Mutations in a minibinder designed against a bacterial DUF4440 domain-containing protein

The target was a bacterial DUF4440 domain-containing protein, or a domain of it.

Target sequence: MDVALARALERVADGLAAMAVGNPGPYAACWADSADVTLFGAWGPIEKGHHAVTRTFEWVGSRFSDGELVPRYEVVDVSGDLAYTVGLEQGTVRTDDGEARPMTIRVTHVYRRIEDDWWLVHRHADFPPADQRRG

Starting binder sequence: SMKEELREAERKIEDVGKKIKKIQEAGVGEEDQAYLENAIVRLDMYKAFADDAIANPGNKEAVIKAKNAKEQAKLLERDIKKLQ

Predicted structure:
């Protein structure tokens, strides 16, 4: 694996862990500062542009506390200046005053290499329907 | 009106939560229980979107997210019917 991509994956994992305890900054910092980045979030509508995407993570992070969220990759692939990961984000979350609950999200992340570093440019996240769960 | 739409979103989300509790009380297998626990987290986030918009009805971004949350709750309701 490319050393720069490996470092980007570590930054994303650290960012997700921080998000789970209410700190969205490290994850938001993994995203390219571009008008063309996009988010199909697990809870919200399509967002486009660095500002809209990072504001969404700020809001989401503000709802989480005392959680744990870890990425688990099925695919990590690189083609030129484009890379993507496919997998799950799994752990426990607490929203506002609620109970800690297990959460599993299906996630695709797309990265672009910009000046020898890798930056997030797209996230698609969702939950499988009840009758289409892998089981 | 906008306030009425936002309250409809909140009501739909709450109704789906009640249905999930009823399904859990009836008893489900381990896989379905895990799914329903995840669904509760989803609804908590949808409710937070609706509550934010109700508190800030002039914020267009908040209103859009709340309307999306209502639609997501409706899809979730359809999905959990398969477990009844």
């Amino acid at each position: 694996m490319d050393v720069a991509l490996a470092r980007a994956l570590e930054r994303v994992a650290d960012g997700l862990a921080a998000m789970a305890v209410g700190n969205p900054g490290p994850y938001a910092a993994c995203w390219a500062d571009s008008a063309d980045v996009t988010l199909f979030g697990a809870w919200g509508p399509i967002e486009k542009g660095h500002h809209a995407v990072t504001r969404t993570f700020e809001w989401v992070g503000s709802r989480f506390s005392d959680g744990e969220l870890v990425p688990r990759y099925e695919v990590v692939d690189v083609s030129g200046d484009l890379a993507y990961t496919v997998g799950l984000e799994q752990g426990t979350v607490r929203t506002d005053d609620g109970e800690a609950r297990p959460m599993t999200i299906r996630v695709t992340h797309v990265y672009r290499r910009i000046e020898d570093d890798w930056w997030l440019v797209h996230r698609h996240a969702d939950f499988p329907p009840a009758d289409q769960r892998r089981g | 009106s906008m306030k009425e739409e936002l309250r409809e979103a909140e009501r739909k989300i709450e109704d789906v939560g009640k249905k999930i509790k009823k399904i859990q009380e009836a008893g489900v297998g381990e896989e379905d229980q895990a799914y329903l626990e995840n669904a509760i987290v989803r609804l908590d986030m949808y409710k937070a979107f609706a509550d934010d918009a109700i508190a800030n009805p002039g914020n267009k971004e908040a209103v859009i997210k709340a309307k999306n949350a209502k639609e997501q709750a409706k899809l979730l309701e359809r999905d959990i019917k398969k477990l009844q």

All structures were computed, and every statement about binding is a prediction from a modelled interface rather than a measurement.

Design 1 introduced A48N/F49Y/D79L into the starting binder, which served as the first template (the best design so far). Binder A48 and F49, in helix 2, lay against target W59 and also met target R63 and W43, respectively. Binder D79, in helix 3, touched target P129 and hydrogen bonded to the backbone of target A130. Binding dropped sharply, per the model, and no reliable complex emerged. Polar groups beside the tryptophans or loss of the hydrogen bond could have been responsible. The template was kept.

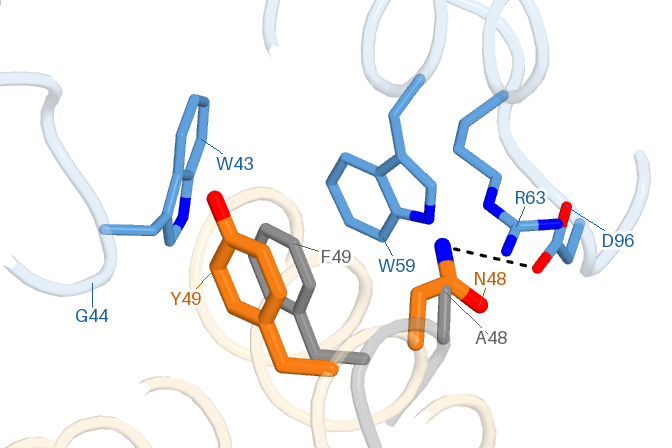
A48N and F49Y near target W43, W59 and R63, with old side chains in gray, new ones in orange and target residues in blue. Here and below, any dashes link polar atoms that lie close in one sampled model; the text follows the consensus of the predictions, so the two can differ.

Design 2 carried I40V/F49D/D79E, pairing changes at positions 49 and 79 with one at I40, a helix 2 residue resting against target R101. The predicted outcome was a loss of affinity. V40 still met target R101, but D49 only grazed target W59 and E79 made no lasting contact. A carboxylate is a poor partner for a tryptophan face, although the three effects could not be separated. None was adopted.

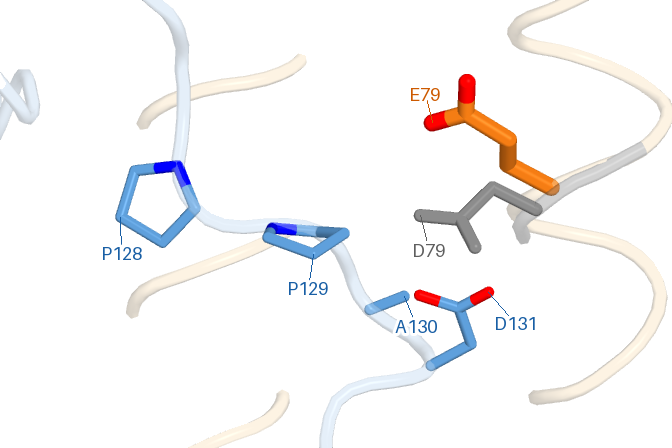
D79E beside target P128, P129, A130 and D131.

Design 3 made R42M in helix 2, where the arginine leaned on target F127. The complex appeared about as stable as the template's in the model. M42 kept the contact, suggesting that target F127 needed the aliphatic part of the side chain and not its charge. The template was unchanged.

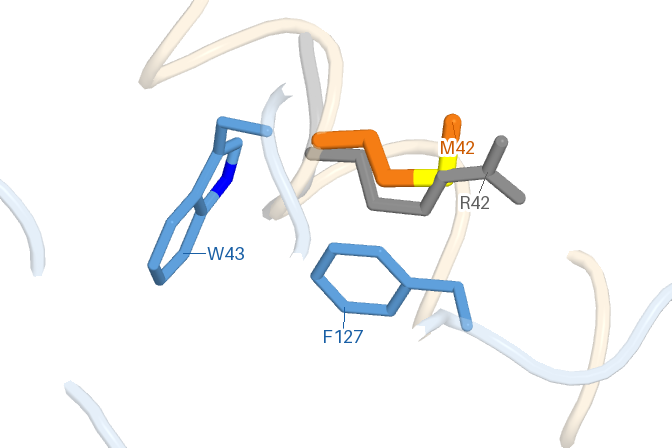
R42M with target W43 and F127.

Design 4 tested M45K. Binder M45, in helix 2, sat in a pocket formed by target W43, W59, V60, R63, F64 and T95. By prediction, the variant may well bind far less tightly than the template. It could not be placed on the target with confidence, probably because lysine would bury a charge in a largely nonpolar site bordered by an arginine. M45 was retained.

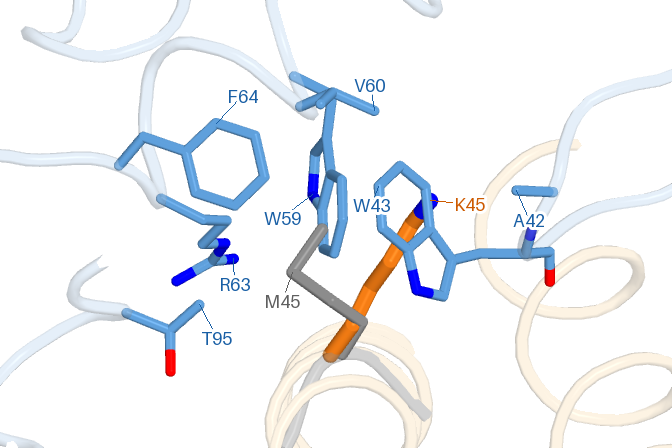
M45K, laid onto the template's pose, among target W43, W59, V60, R63 and F64.

Design 5 tried F49L alone, replacing the ring that contacted target W43 and W59. Modelled binding rose sharply. L49 touched only target W59, while binder D52 gained a hydrogen bond to that tryptophan and a salt bridge to target R63. The smaller, still hydrophobic side chain may have let helix 2 settle more comfortably against the target. This design became the template.

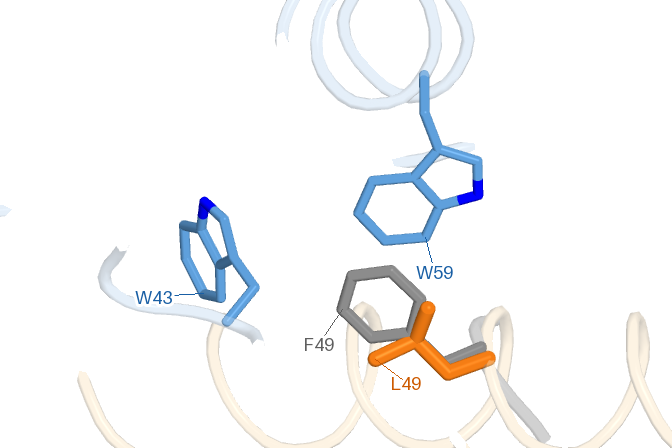
F49L beside target W43 and W59.

Design 6 made Y46L, removing a helix 2 ring that lay against target W43. Essentially no change in affinity was predicted. L46 scarcely reached the tryptophan, so the ring contact seemed dispensable. Binder D52 lost both of its new interactions, while binder M45 and A48 gained contacts with target T95 and W59, respectively, perhaps in compensation. The mutation was not adopted.

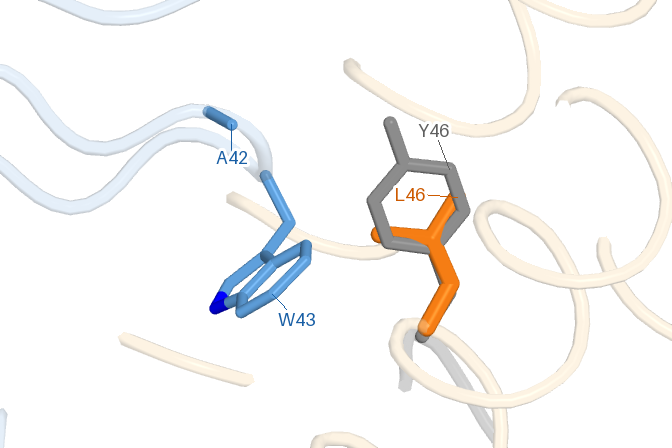
Y46L near target A42 and W43.

Design 7 combined V41Y/R42Y/L49I in helix 2. Binder V41 had contacted target V93 and R101, binder R42 target F127, and binder L49 target W59. The modelled complex appeared far less stable than the template's, and its arrangement was uncertain. Two adjacent tyrosines may have crowded the interface, though the β-branched isoleucine could also have contributed. All three mutations were discarded.

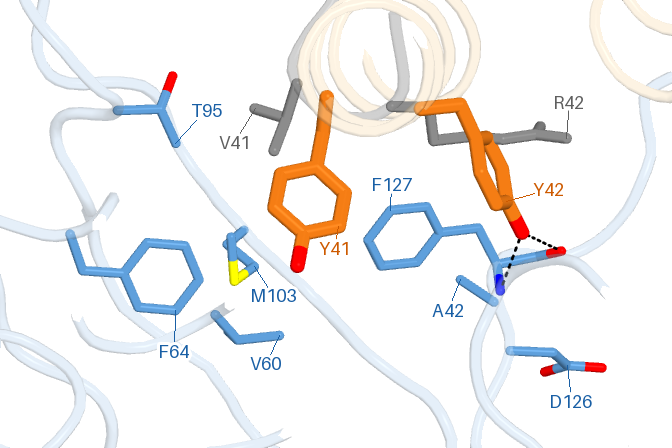
V41Y and R42Y near target F64, T95, M103 and F127.

Design 8 carried R42Q/Y46L/D51E. Binder R42 and Y46 had touched target F127 and W43, respectively, whereas D51, also in helix 2, had no steady partner. The variant was expected to bind about as tightly as the template. Q42 preserved the contact with target F127, L46 again only brushed target W43, and E51 stayed unengaged. These positions appeared tolerant, and the template stood.

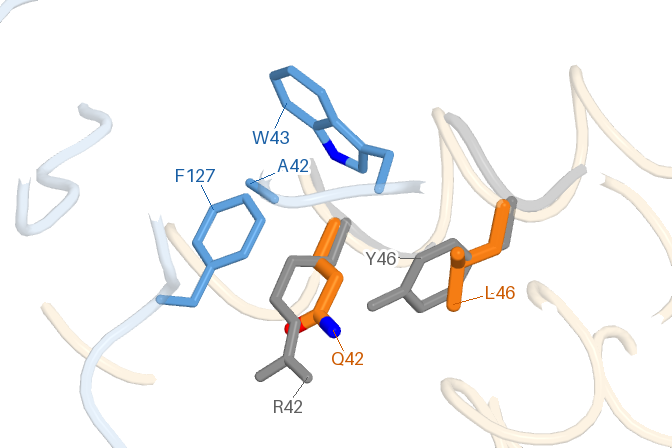
R42Q and Y46L with target A42, W43 and F127.

Design 9 tried A48L, enlarging an alanine that in this template touched target R63. Binding fell, according to the model. L48 reached target W59, R63 and D96, so a wider set of contacts did not mean a better fit. The leucine may have been too bulky for the space, or may have shielded the charged target residues from water. A48 was kept.

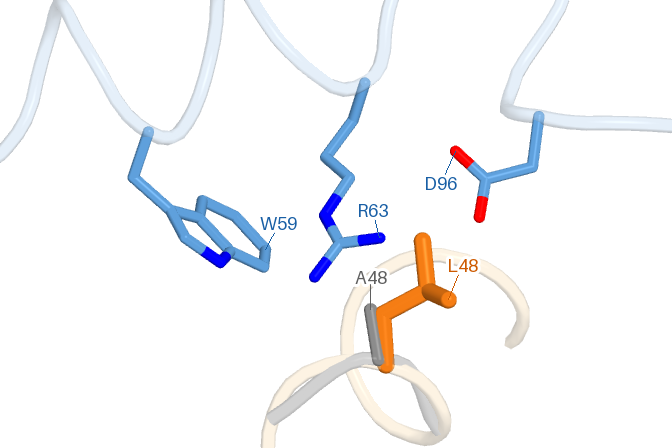
A48L among target W59, R63 and D96.

Design 10 introduced N38L/V41F/A48N. Binder N38, in helix 2, had hydrogen bonded to the backbone of target T104 and touched target F127, while binder V41 met target V93 and R101 and binder A48 met target R63. A large loss of affinity was predicted, with no dependable binding mode. Leucine cannot make that side-chain hydrogen bond, and the design shared a ring at position 41 with design 7 and A48N with design 1. Any of these could have mattered, and none was carried forward.

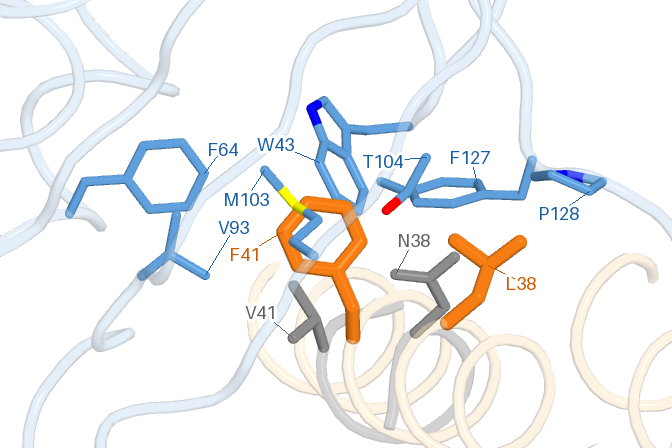
V41F and N38L, laid onto the template's pose, near target V93, M103, T104 and F127.

Design 11 combined R42M/N68S/L83I. Binder R42 had rested on target F127, and the helix 3 residues N68 and L83 had only skimmed target P45 and A130, respectively. The computed complex appeared about as stable as the template's. M42 contacted target A42, W43 and F127, I83 met target A130, and S68 remained marginal. Binder Y35 also gained hydrogen bonds to the backbone of target P128 and A130. The contacts did not explain the lack of a predicted gain, and the template was retained.

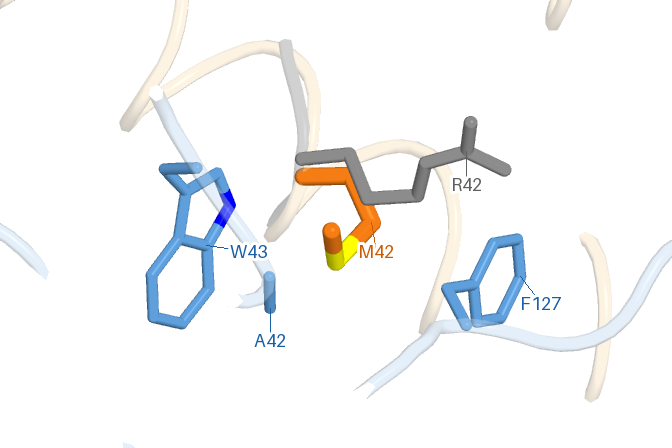
R42M with target A42, W43 and F127.

Design 12 isolated R42Q at the position facing target F127. By prediction, this variant may well bind as tightly as the template. Q42 maintained the contact, as methionine had, consistent with a site that accepted long, flexible side chains regardless of charge. The template did not change.

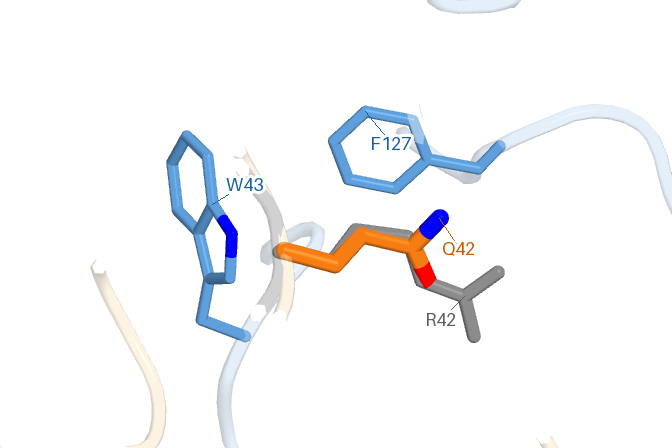
R42Q beside target W43 and F127.

Design 13 tried N38E/M45I/L49F, altering the binder's hydrogen bond to target T104, its pocket-filling methionine and its leucine against target W59. Modelled binding dropped steeply. E38 lost the hydrogen bond and instead formed a salt bridge with target R133. I45 touched only target F64, and F49 met target W43, W59 and V60. Restoring phenylalanine reversed an earlier gain, and the emptier pocket probably added to the cost. The design was rejected.

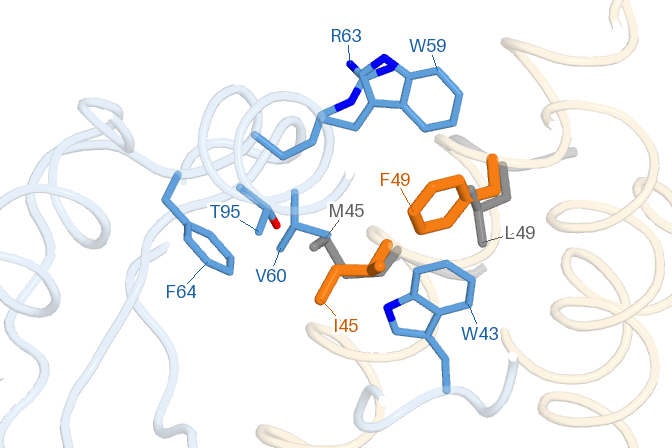
M45I and L49F among target W43, W59, V60, R63 and F64.

Design 14 carried D52S/E61K/K82N. Binder D52 had engaged target W59 and R63, while in helix 3, E61 and K82 had formed salt bridges with target R55 and D131, respectively. The predicted outcome was a large loss of affinity. None of the new residues held a steady contact, and position 61 now carried the same charge as its former partner. Designs 3 and 6 had tolerated losing the E61 and D52 interactions, respectively, so the cost may have been cumulative or due to the charge reversal. The template was kept.

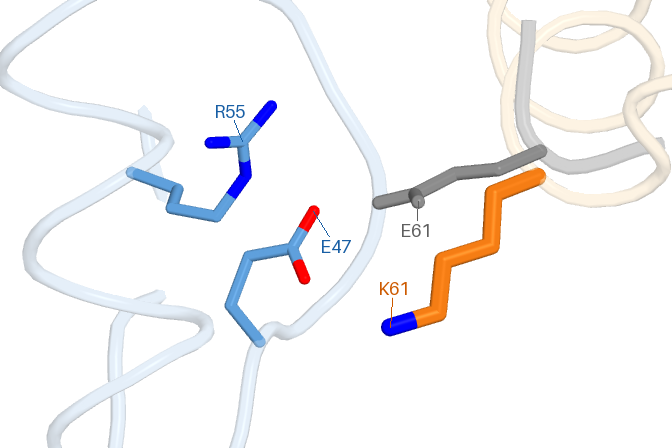
E61K near target E47 and R55.

Design 15 introduced I40L/K65Y/L75E. Binder I40 had lain against target R101. In helix 3, K65 had touched target P45 and formed a salt bridge with target E47, and L75 had no steady contact. The modelled complex appeared more stable than the template's. L40 kept the contact with target R101, Y65 hydrogen bonded to target E47, and E75 remained off the interface. Binder K82 lost its salt bridge. The tyrosine may have suited the site, or the other changes may have favored the binder's own fold, but no variant separated these effects. All three mutations passed into the new template.

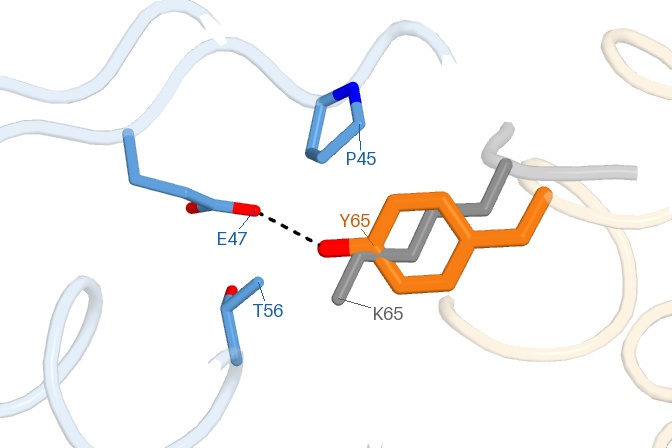
K65Y with target P45, E47 and T56.

Design 16 made I20V in helix 1, at a position with no lasting target contact. The variant was expected to bind about as tightly as the template. V20 was likewise uninvolved, as suited a conservative change away from the interface. It was not adopted.

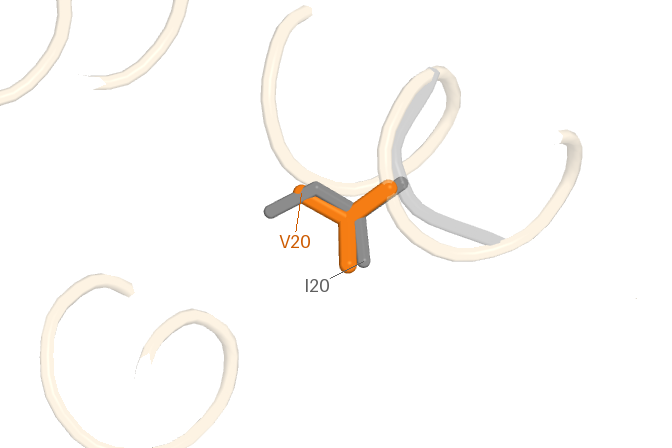
I20V, with no target residue close enough to be drawn.

Design 17 tried M45V, shortening the side chain that contacted target W43, W59, R63, F64 and T95. Binding fell sharply in the model. V45 reached only target W43, and binder D52 lost its hydrogen bond to target W59. Hydrophobicity alone seemed insufficient, as the pocket apparently also required methionine's reach. The template was retained.

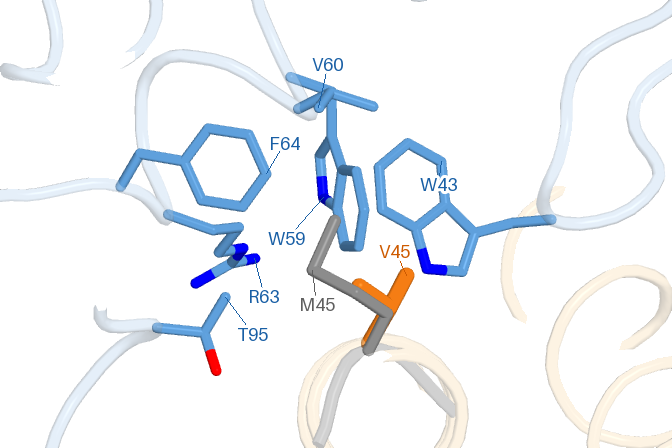
M45V among target W43, W59, R63, F64 and T95.

Design 18 combined E31L/M45Q/K82G. Binder E31, in helix 2, had formed a salt bridge with target R133, binder M45 had filled the pocket, and binder K82 had only grazed target A130 and D131. A large loss of affinity was predicted, and the complex could not be modelled reliably. A polar amide in the pocket was a plausible cause, given design 4, though the removed salt bridge and a helix-weakening glycine may have contributed. The design was discarded.

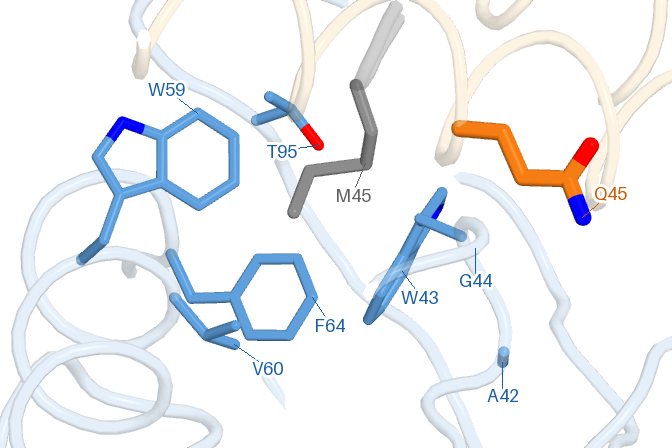
M45Q, laid onto the template's pose, among target W43, W59, V60 and F64.

Design 19 made Y46F, removing the hydroxyl from the ring against target W43. The predicted complex appeared about as stable as the template's. F46 kept the contact, and binder Q72 gained a hydrogen bond to the backbone of target W43. The hydroxyl seemed unnecessary, and the template stood.

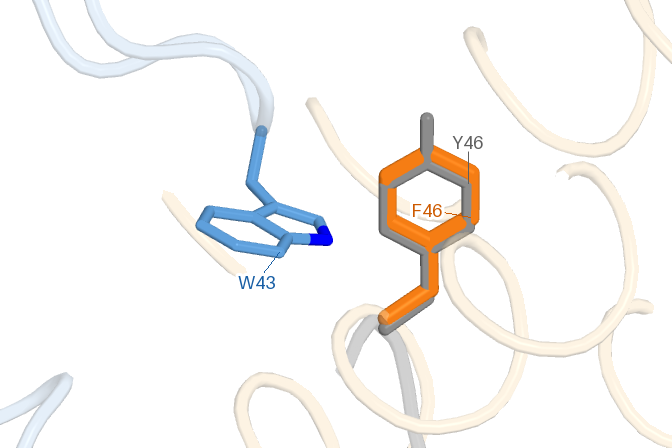
Y46F beside target W43.

The best design overall was design 15, which differed from the start by I40L/F49L/K65Y/L75E. Its interface was modelled with confidence, and it was predicted to bind far better than the starting binder.

Final binder sequence: SMKEELREAERKIEDVGKKIKKIQEAGVGEEDQAYLENALVRLDMYKALADDAIANPGNKEAVIYAKNAKEQAKELERDIKKLQ

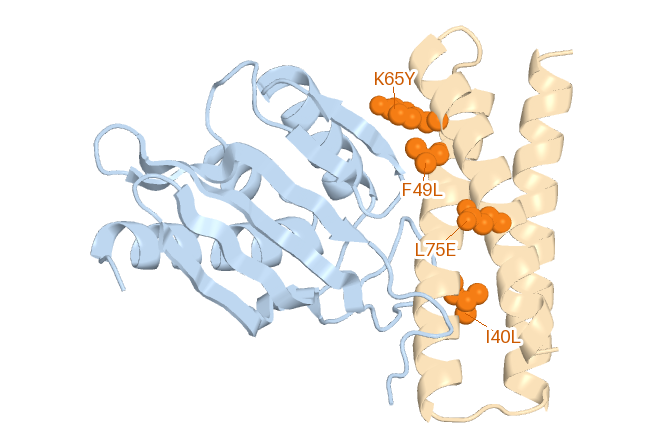
The final complex, with the target in pale blue, the binder in pale orange and side chains that differ from the start as orange spheres.

The predictions favored an interface carried by binder helix 2, with a long, flexible, nonpolar methionine at position 45 in the pocket lined by target W43, W59, R63 and F64. Beside target W59, they favored a small alanine at binder position 48 and leucine over phenylalanine at 49. The best design also kept a compact V41 against target V93, and N38 hydrogen bonded to the backbone of target T104, although these were only changed alongside other residues. Around this core, binder E31, D32, D44, D52 and E61 paired with target arginines, and binder Y65, which arrived with L40 and E75, bonded to target E47. Binder position 42 accepted arginine, methionine or glutamine, and 46 accepted tyrosine, phenylalanine or leucine. The predictions disfavored a charged or short side chain at 45 and added bulk at 48. Less certainly, they also disfavored rings at 41, polar residues at 45, 48 or 49, and removing several peripheral salt bridges at once.